# Mutating a minibinder against a WRKY domain-containing protein

The starting design is a 64-residue minibinder that meets its target, a WRKY domain-containing protein from Pentapetalae, with a helix and a strand.

Target sequence: MASSSDLGEIINAPAPELKEQRIILKTKSEVDVLDDGYKWRKYGKKMVKSSPYPRNYYKCSAYGCPVKKRVERDRDDPAYVITTYDGIHTHSVPT

Starting design: EEEEEEAIAYAIKLALRILKKNKYPLSYINIIIRKSKKGTRTYYISIRKKDGSPFITITIKKIQ

Computed backbone of the complex, before any changes:
Amino acid sequence: MASSSDLGEIINAPAPELKEQRIILKTKSEVDVLDDGYKWRKYGKKMVKSSPYPRNYYKCSAYGCPVKKRVERDRDDPAYVITTYDGIHTHSVPT
Amino acid sequence: EEEEEEAIAYAIKLALRILKKNKYPLSYINIIIRKSKKGTRTYYISIRKKDGSPFITITIKKIQ
């Protein structure tokens, strides 16, 4: 009854691995937070035990989108920004 | 296998978007992909300038 409509998304399969993937980008950058084209809402900041640089936490602003990212400077080479993405966007990048 | 290719393509597109949005020079870039040899499904992707220095290093890990 409701099951087949619930499975339609699976049949069109974005690969399940994309939902379970973590993408870590290490980018040489003078700016602390790189523009990736998505809209984000900051929801946290924490000091990491072994680093002088804070980790900033962002959630995608699009309704229903589960994606979160974390942004921090690399302790070992502060010329690089480490951006970690969890989840897959449920929408296209805004124009 | 095909799922892994999709994840790699997604990550490369994300990285290239970041380079473009942040006005990195894109006149020449080299993309190198390495797979972990130890059975973990981890991919390492390097996007480099012509002189071989890296712009972006990408790690793709399966959660769980």

The binder's third strand pairs with a target strand, with backbone hydrogen bonds from F55, T57 and T59 to target K28, K26 and I24. Loop residues K61 and I63 continue the pairing to target R22 and E20. Alongside, the binder's first helix lays Y10, A11 and L14 over a hydrophobic surface formed by target I23, L25, Y85 and I88. Further along that helix, R17, I18, K21 and N22 meet the target loop spanning L34 to D36.

All structures and binding effects here are computed, not measured. Each candidate is made from, and compared with, the reference: the best design so far, initially the starting one.

## K61P

The predicted effect of K61P, in the loop after the binder's third strand, is positive. Lysine pairs its backbone with target R22 and touches I24. Proline instead rests against R22 and hydrogen-bonds through its backbone to Q21, while binder I63 loses its bond to target E20 and its contact with R22. Proline's ring restricts the backbone, which may suit the end of the pairing. This candidate becomes the reference.

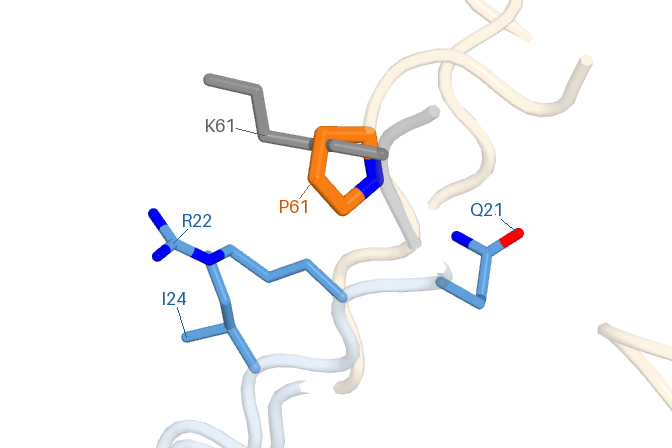
K61P beside target Q21, R22 and I24, with the old side chain gray, the new one orange and target residues blue. The close-ups each come from a single predicted structure, whose polar contacts are dashed; some don't hold up in repeat predictions, and the text doesn't count them.

## F55V

F55V, in the third strand, also has a positive predicted effect. The backbone bond to target K28 survives, although the side-chain contact with K28 goes. Valine's branched side chain favors strand geometry, which may matter more here than an aromatic ring. The mutation joins K61P in the reference.

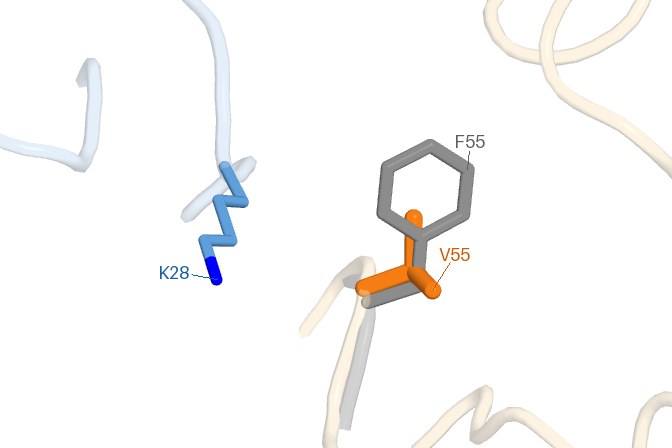
F55V next to target K28.

## L14A

Shortening helix residue 14 with L14A is predicted to be roughly neutral. Leucine touches target L25 and Y85, whereas alanine makes no lasting contact, and binder E3 now lies near the like-charged target E17. The contacts do not explain why this costs so little. The reference keeps leucine.

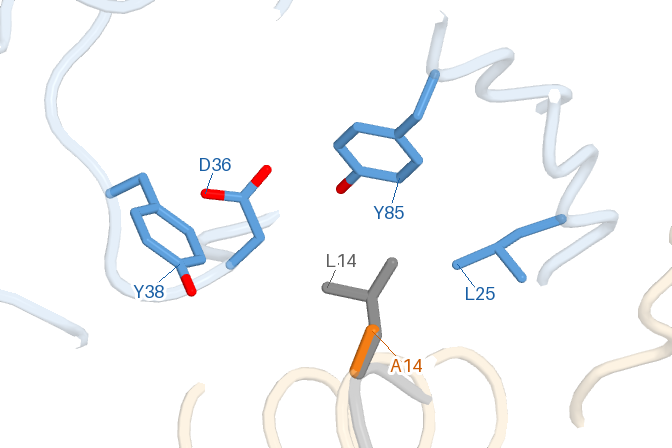
L14A with target L25, D36, Y38 and Y85.

## A7E, V55F and P61K

Combining A7E with the reversions V55F and P61K has a strongly negative predicted effect. In the helix, glutamate lies against target Q21, which alanine only grazes. F55 keeps the backbone bond to target K28, K61 recovers its contacts with R22 and I24, and binder I63 pairs with target E20 again.

Undoing two favorable mutations probably contributes, so the loss cannot be assigned to glutamate alone. None of the three is kept.

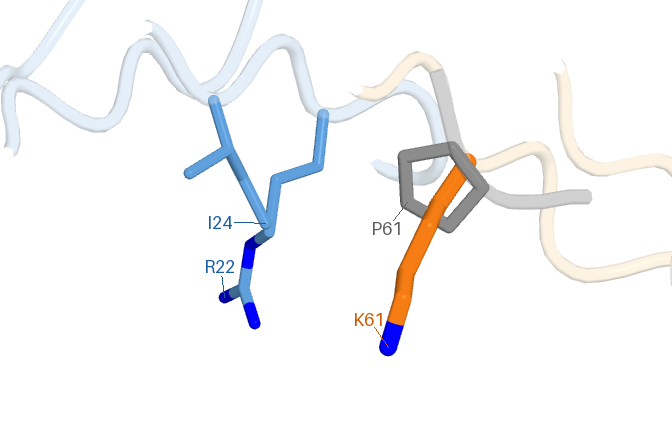
P61K with target R22 and I24.

## P54I

P54I, in the loop before the third strand, makes little predicted difference. Proline only brushes target K28 and Y80. Isoleucine forms a backbone hydrogen bond to Y80, and binder I60 gains contact with target Q21. The additions bring no clear benefit, and the reference stands.

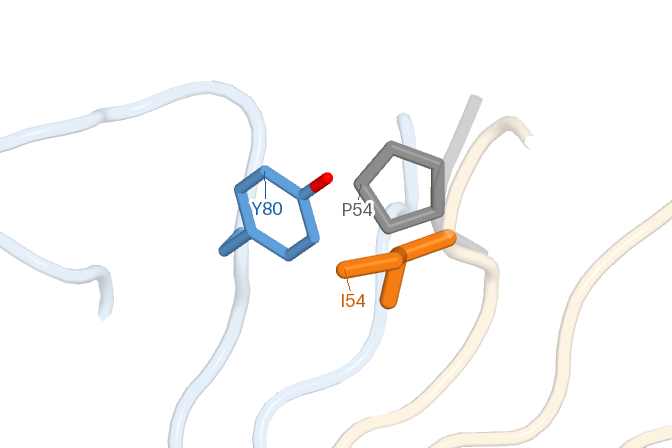
P54I beside target Y80.

## R17N

For the helix mutation R17N, the predicted effect is neutral. Arginine lies along target D36 and V93, while the shorter asparagine hydrogen-bonds to the D36 backbone. Positive charge seems dispensable here despite the neighboring aspartate. The mutation is not carried forward.

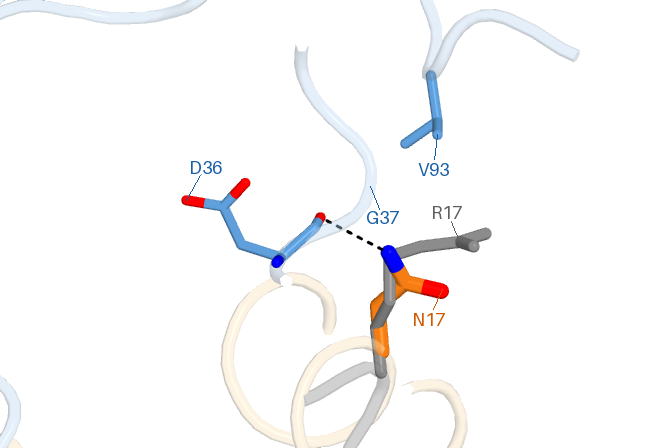
R17N near target D36, G37 and V93.

## I58V

Trimming the third strand with I58V leaves predicted binding about the same. Both residues touch target L25, although binder L14 loses its own contact with L25. Valine is still branched and hydrophobic, which plausibly makes it an adequate substitute. Isoleucine stays.

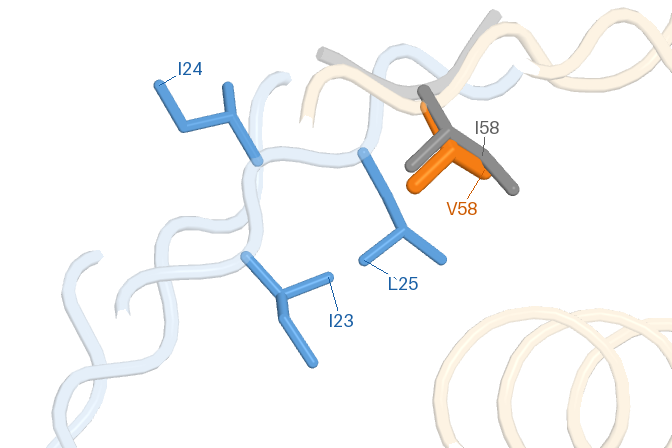
I58V against target I23, I24 and L25.

## L14I

L14I has no clear predicted effect. The isoleucine keeps the helix in touch with target Y85 but no longer reaches L25. Together with the alanine result, this suggests that leucine's exact fit matters little. The reference is unchanged.

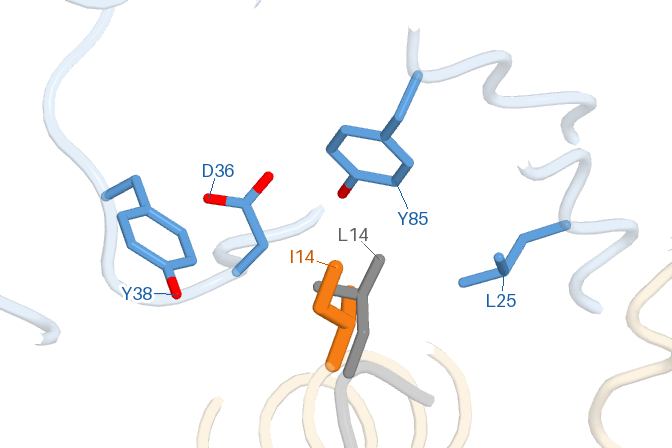
L14I among target L25, D36, Y38 and Y85.

## A7I, K38D and I56M

Together, A7I, K38D and I56M have a positive predicted effect. In the helix, I7 reaches target L18 and Q21, where alanine only skims Q21. In the strand, M56 keeps isoleucine's contacts with target L25 and T27. Loop residue 38 has no persistent target contact as either lysine or aspartate, and binder K21 gains contact with target G37.

Extra hydrophobic coverage from I7 is a plausible explanation, but the mutations are not separated. All three enter the reference.

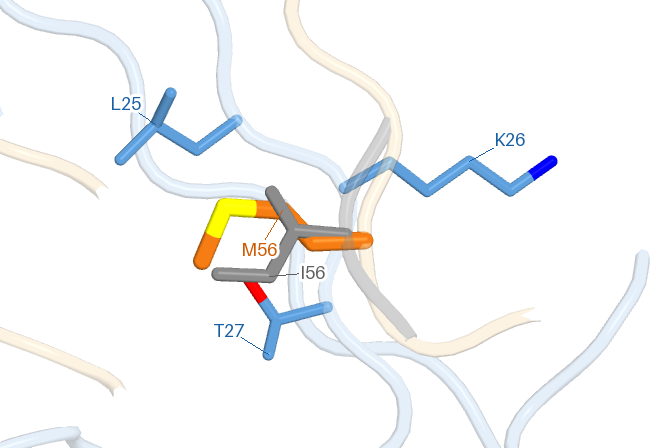
I56M with target L25, K26 and T27.

## I18V, P54I and I58V

The predicted effect of I18V, P54I and I58V together is neutral. Helix residue V18 still touches target L34 and D36, V58 still touches L25, and I54, like proline, only brushes K28 and Y80. Binder L14 loses target L25, and binder K21 loses target G37. The smaller hydrophobic side chains appear sufficient, but the set is not adopted.

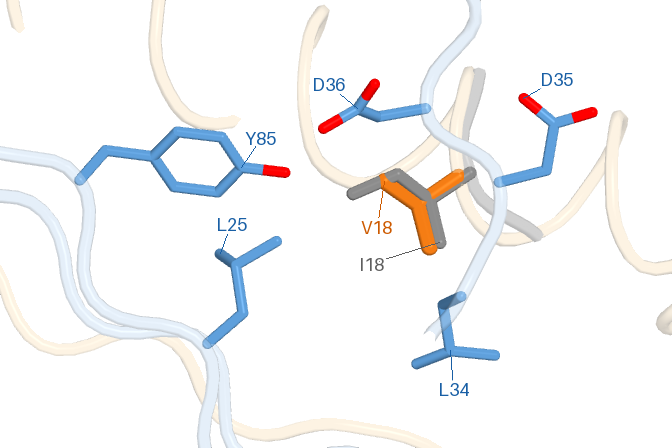
I18V near target L25, L34, D35, D36 and Y85.

## I18T

I18T, too, leaves the prediction essentially level. Threonine preserves the contacts with target L34 and D36. Binder T59 gains a contact with target I24, while binder K21 loses G37. Threonine is branched like isoleucine and valine, so shape may count for more here than a wholly nonpolar surface. The reference retains I18.

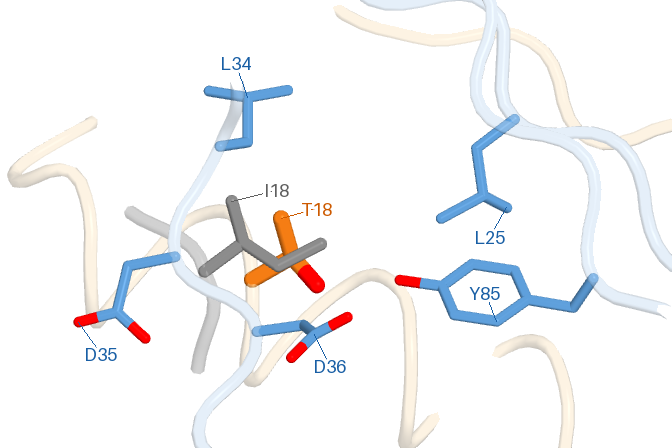
I18T near target L25, L34, D35, D36 and Y85.

## P54L

With P54L, there is no appreciable predicted change. Leucine settles against target Y80, which proline scarcely reaches. As with isoleucine, closer contact from this loop brings no evident gain, perhaps because it lies at the edge of the interface. Proline remains.

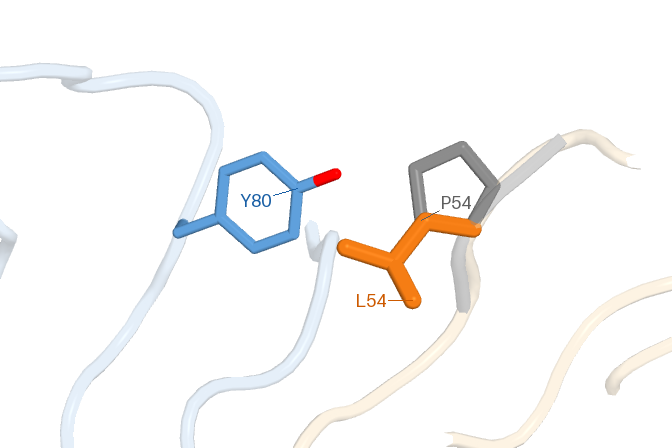
P54L beside target Y80.

## Y10W, M56Q and Q64H

The predicted effect is negative when Y10W, M56Q and Q64H are combined. In the helix, Y10 touches target I23 and I88 and hydrogen-bonds to the H89 backbone. Tryptophan touches I23 and H89 but loses I88 and the bond. Q56 hydrogen-bonds to target T27 but gives up methionine's contact with L25. At the binder's tip, H64 loses glutamine's faint contacts with target E17 and E20, while binder Y24 gains contact with target K28.

A bulkier ring at 10 or a polar group beside hydrophobic L25 could each be responsible. The candidate is set aside.

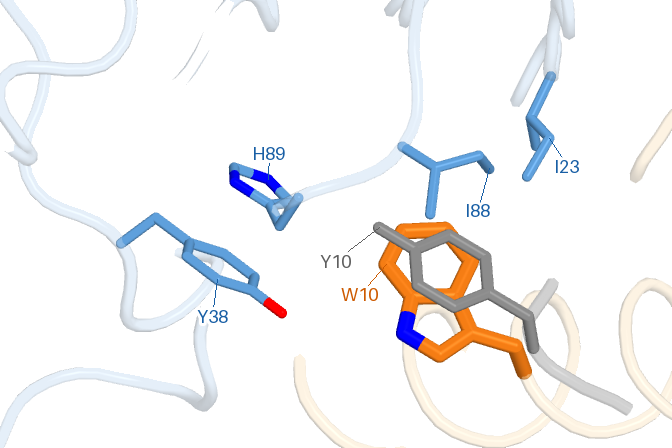
Y10W with target I23, Y38, I88 and H89.

## Y10L, I18K and T59I

Y10L, I18K and T59I produce a large negative predicted effect. L10 retains only target I88. K18 still touches target D36 but trades L34 for L25. I59 keeps the backbone bond to target I24 and adds side-chain contact there. Nearby, binder K21 forms a salt bridge with target D35 and loses G37, while binder N22 loses both L34 and its bond to the D35 backbone.

Lysine may put charge too close to hydrophobic L25 and disturb the helix's hold on the target loop, though it is not tested alone. The reference stays as it is.

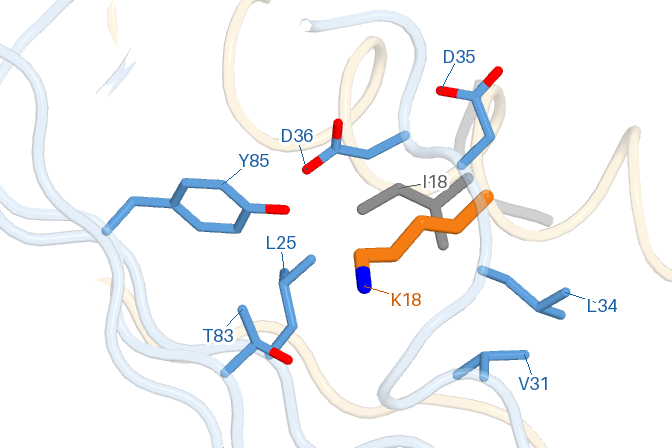
I18K surrounded by target L25, V31, L34, D35, D36, T83 and Y85.

## R17L

The predicted effect of R17L is negligible. Leucine keeps the contact with target V93 and drops D36, and binder L14 loses target L25. This is further evidence that the helix needs no positive charge at this position. Arginine is retained.

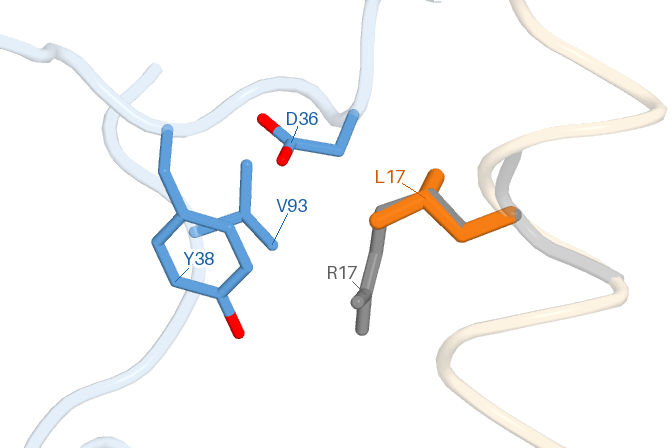
R17L near target D36, Y38 and V93.

## R17H

R17H has a negative predicted effect. Histidine replaces arginine's contacts with target D36 and V93 with a hydrogen bond to the D36 backbone, and binder L14 loses target L25. The neutral asparagine variant makes the same bond, and the neutral leucine variant shares the L25 loss, so neither change explains the outcome. The rigid ring may simply fit less well. It is not kept.

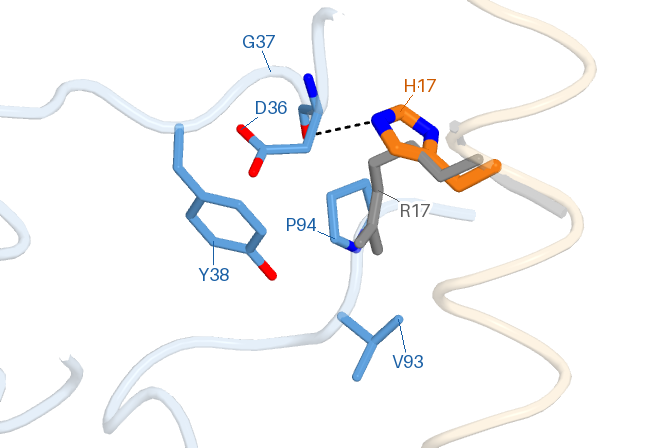
R17H near target D36, G37, Y38, V93 and P94.

## I58V with I7, D38 and M56 present

Tried alone on the current reference, I58V is again predicted to be neutral. Valine holds its contact with target L25, while binder L14 loses L25 and binder K21 loses target G37. Tolerance for the smaller side chain carries across both backgrounds, and the reference keeps I58.

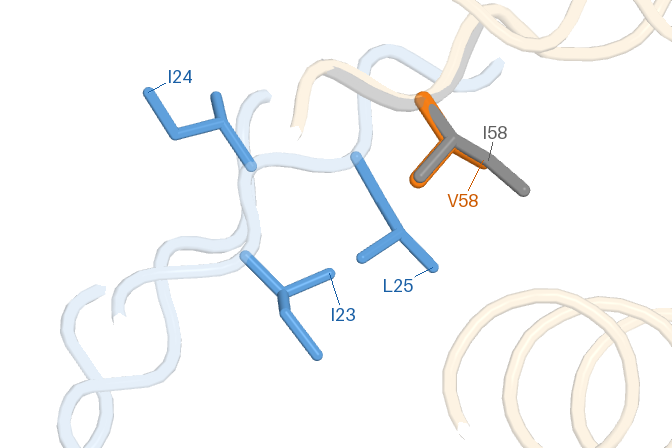
I58V against target I23, I24 and L25.

## Y10L

On its own, Y10L has little predicted effect. Leucine touches target I88 but gives up I23 and the bond to the H89 backbone, so those contacts appear dispensable. This points to I18K, T59I or an interaction among the mutations as the source of the earlier triple mutant's large predicted loss. Tyrosine stays.

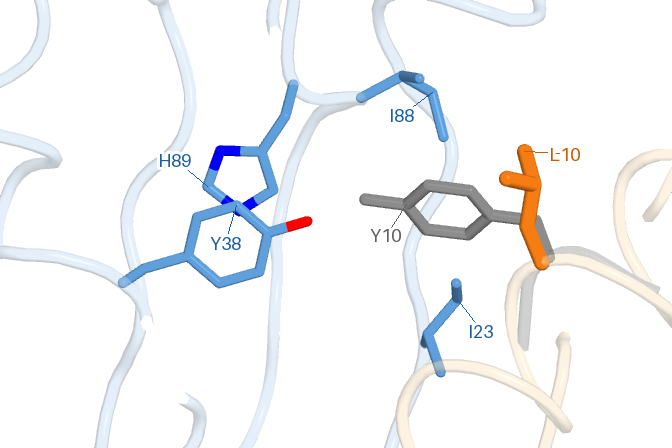
Y10L with target I23, Y38, I88 and H89.

## The final design and what the target favors

The best design overall carries A7I, K38D, F55V, I56M and K61P. Its predicted binding is far better than that of the start, and its interface is modelled with confidence.

Final design: EEEEEEIIAYAIKLALRILKKNKYPLSYINIIIRKSKDGTRTYYISIRKKDGSPVMTITIPKIQ

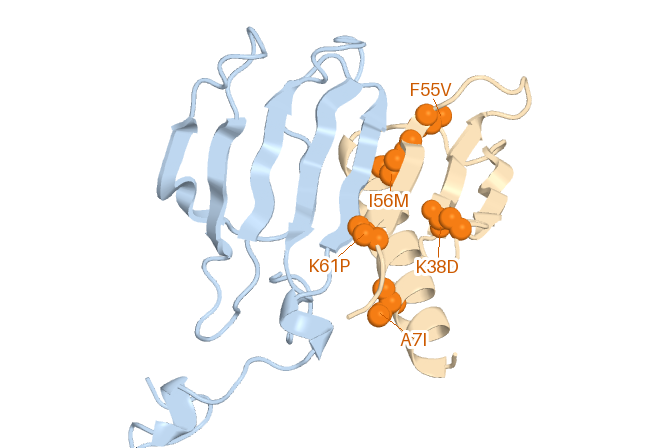
The final complex, with the target pale blue, the binder pale orange and the side chains that differ from the start as orange spheres.

The predictions favor a binder that pairs its backbone at positions 55, 57 and 59 with target K28, K26 and I24. The clearest individual preferences lie at the two ends of this pairing: valine over phenylalanine at 55, and proline over lysine at 61.

Between them, the predictions favor keeping hydrophobic side chains over target L25, with methionine at binder position 56 and isoleucine or valine at 58. On the helix, isoleucine at 7 covers target L18 and Q21, although its benefit, like that of M56 and D38, is seen only in combination. Binder position 18 accepts branched isoleucine, valine or threonine against target L34 and D36, and N22 bonds to the target's D35 backbone.

Other binder positions are more forgiving. Tyrosine or leucine serves at 10, leucine, isoleucine or alanine at 14, and arginine, asparagine or leucine at 17. Extra contact from position 54 brings no predicted gain.

The predictions argue against histidine at 17. They also give reason for caution with glutamate at 7, tryptophan at 10, lysine at 18, glutamine at 56, isoleucine at 59 and histidine at 64, though each appears only within an unfavorable combination.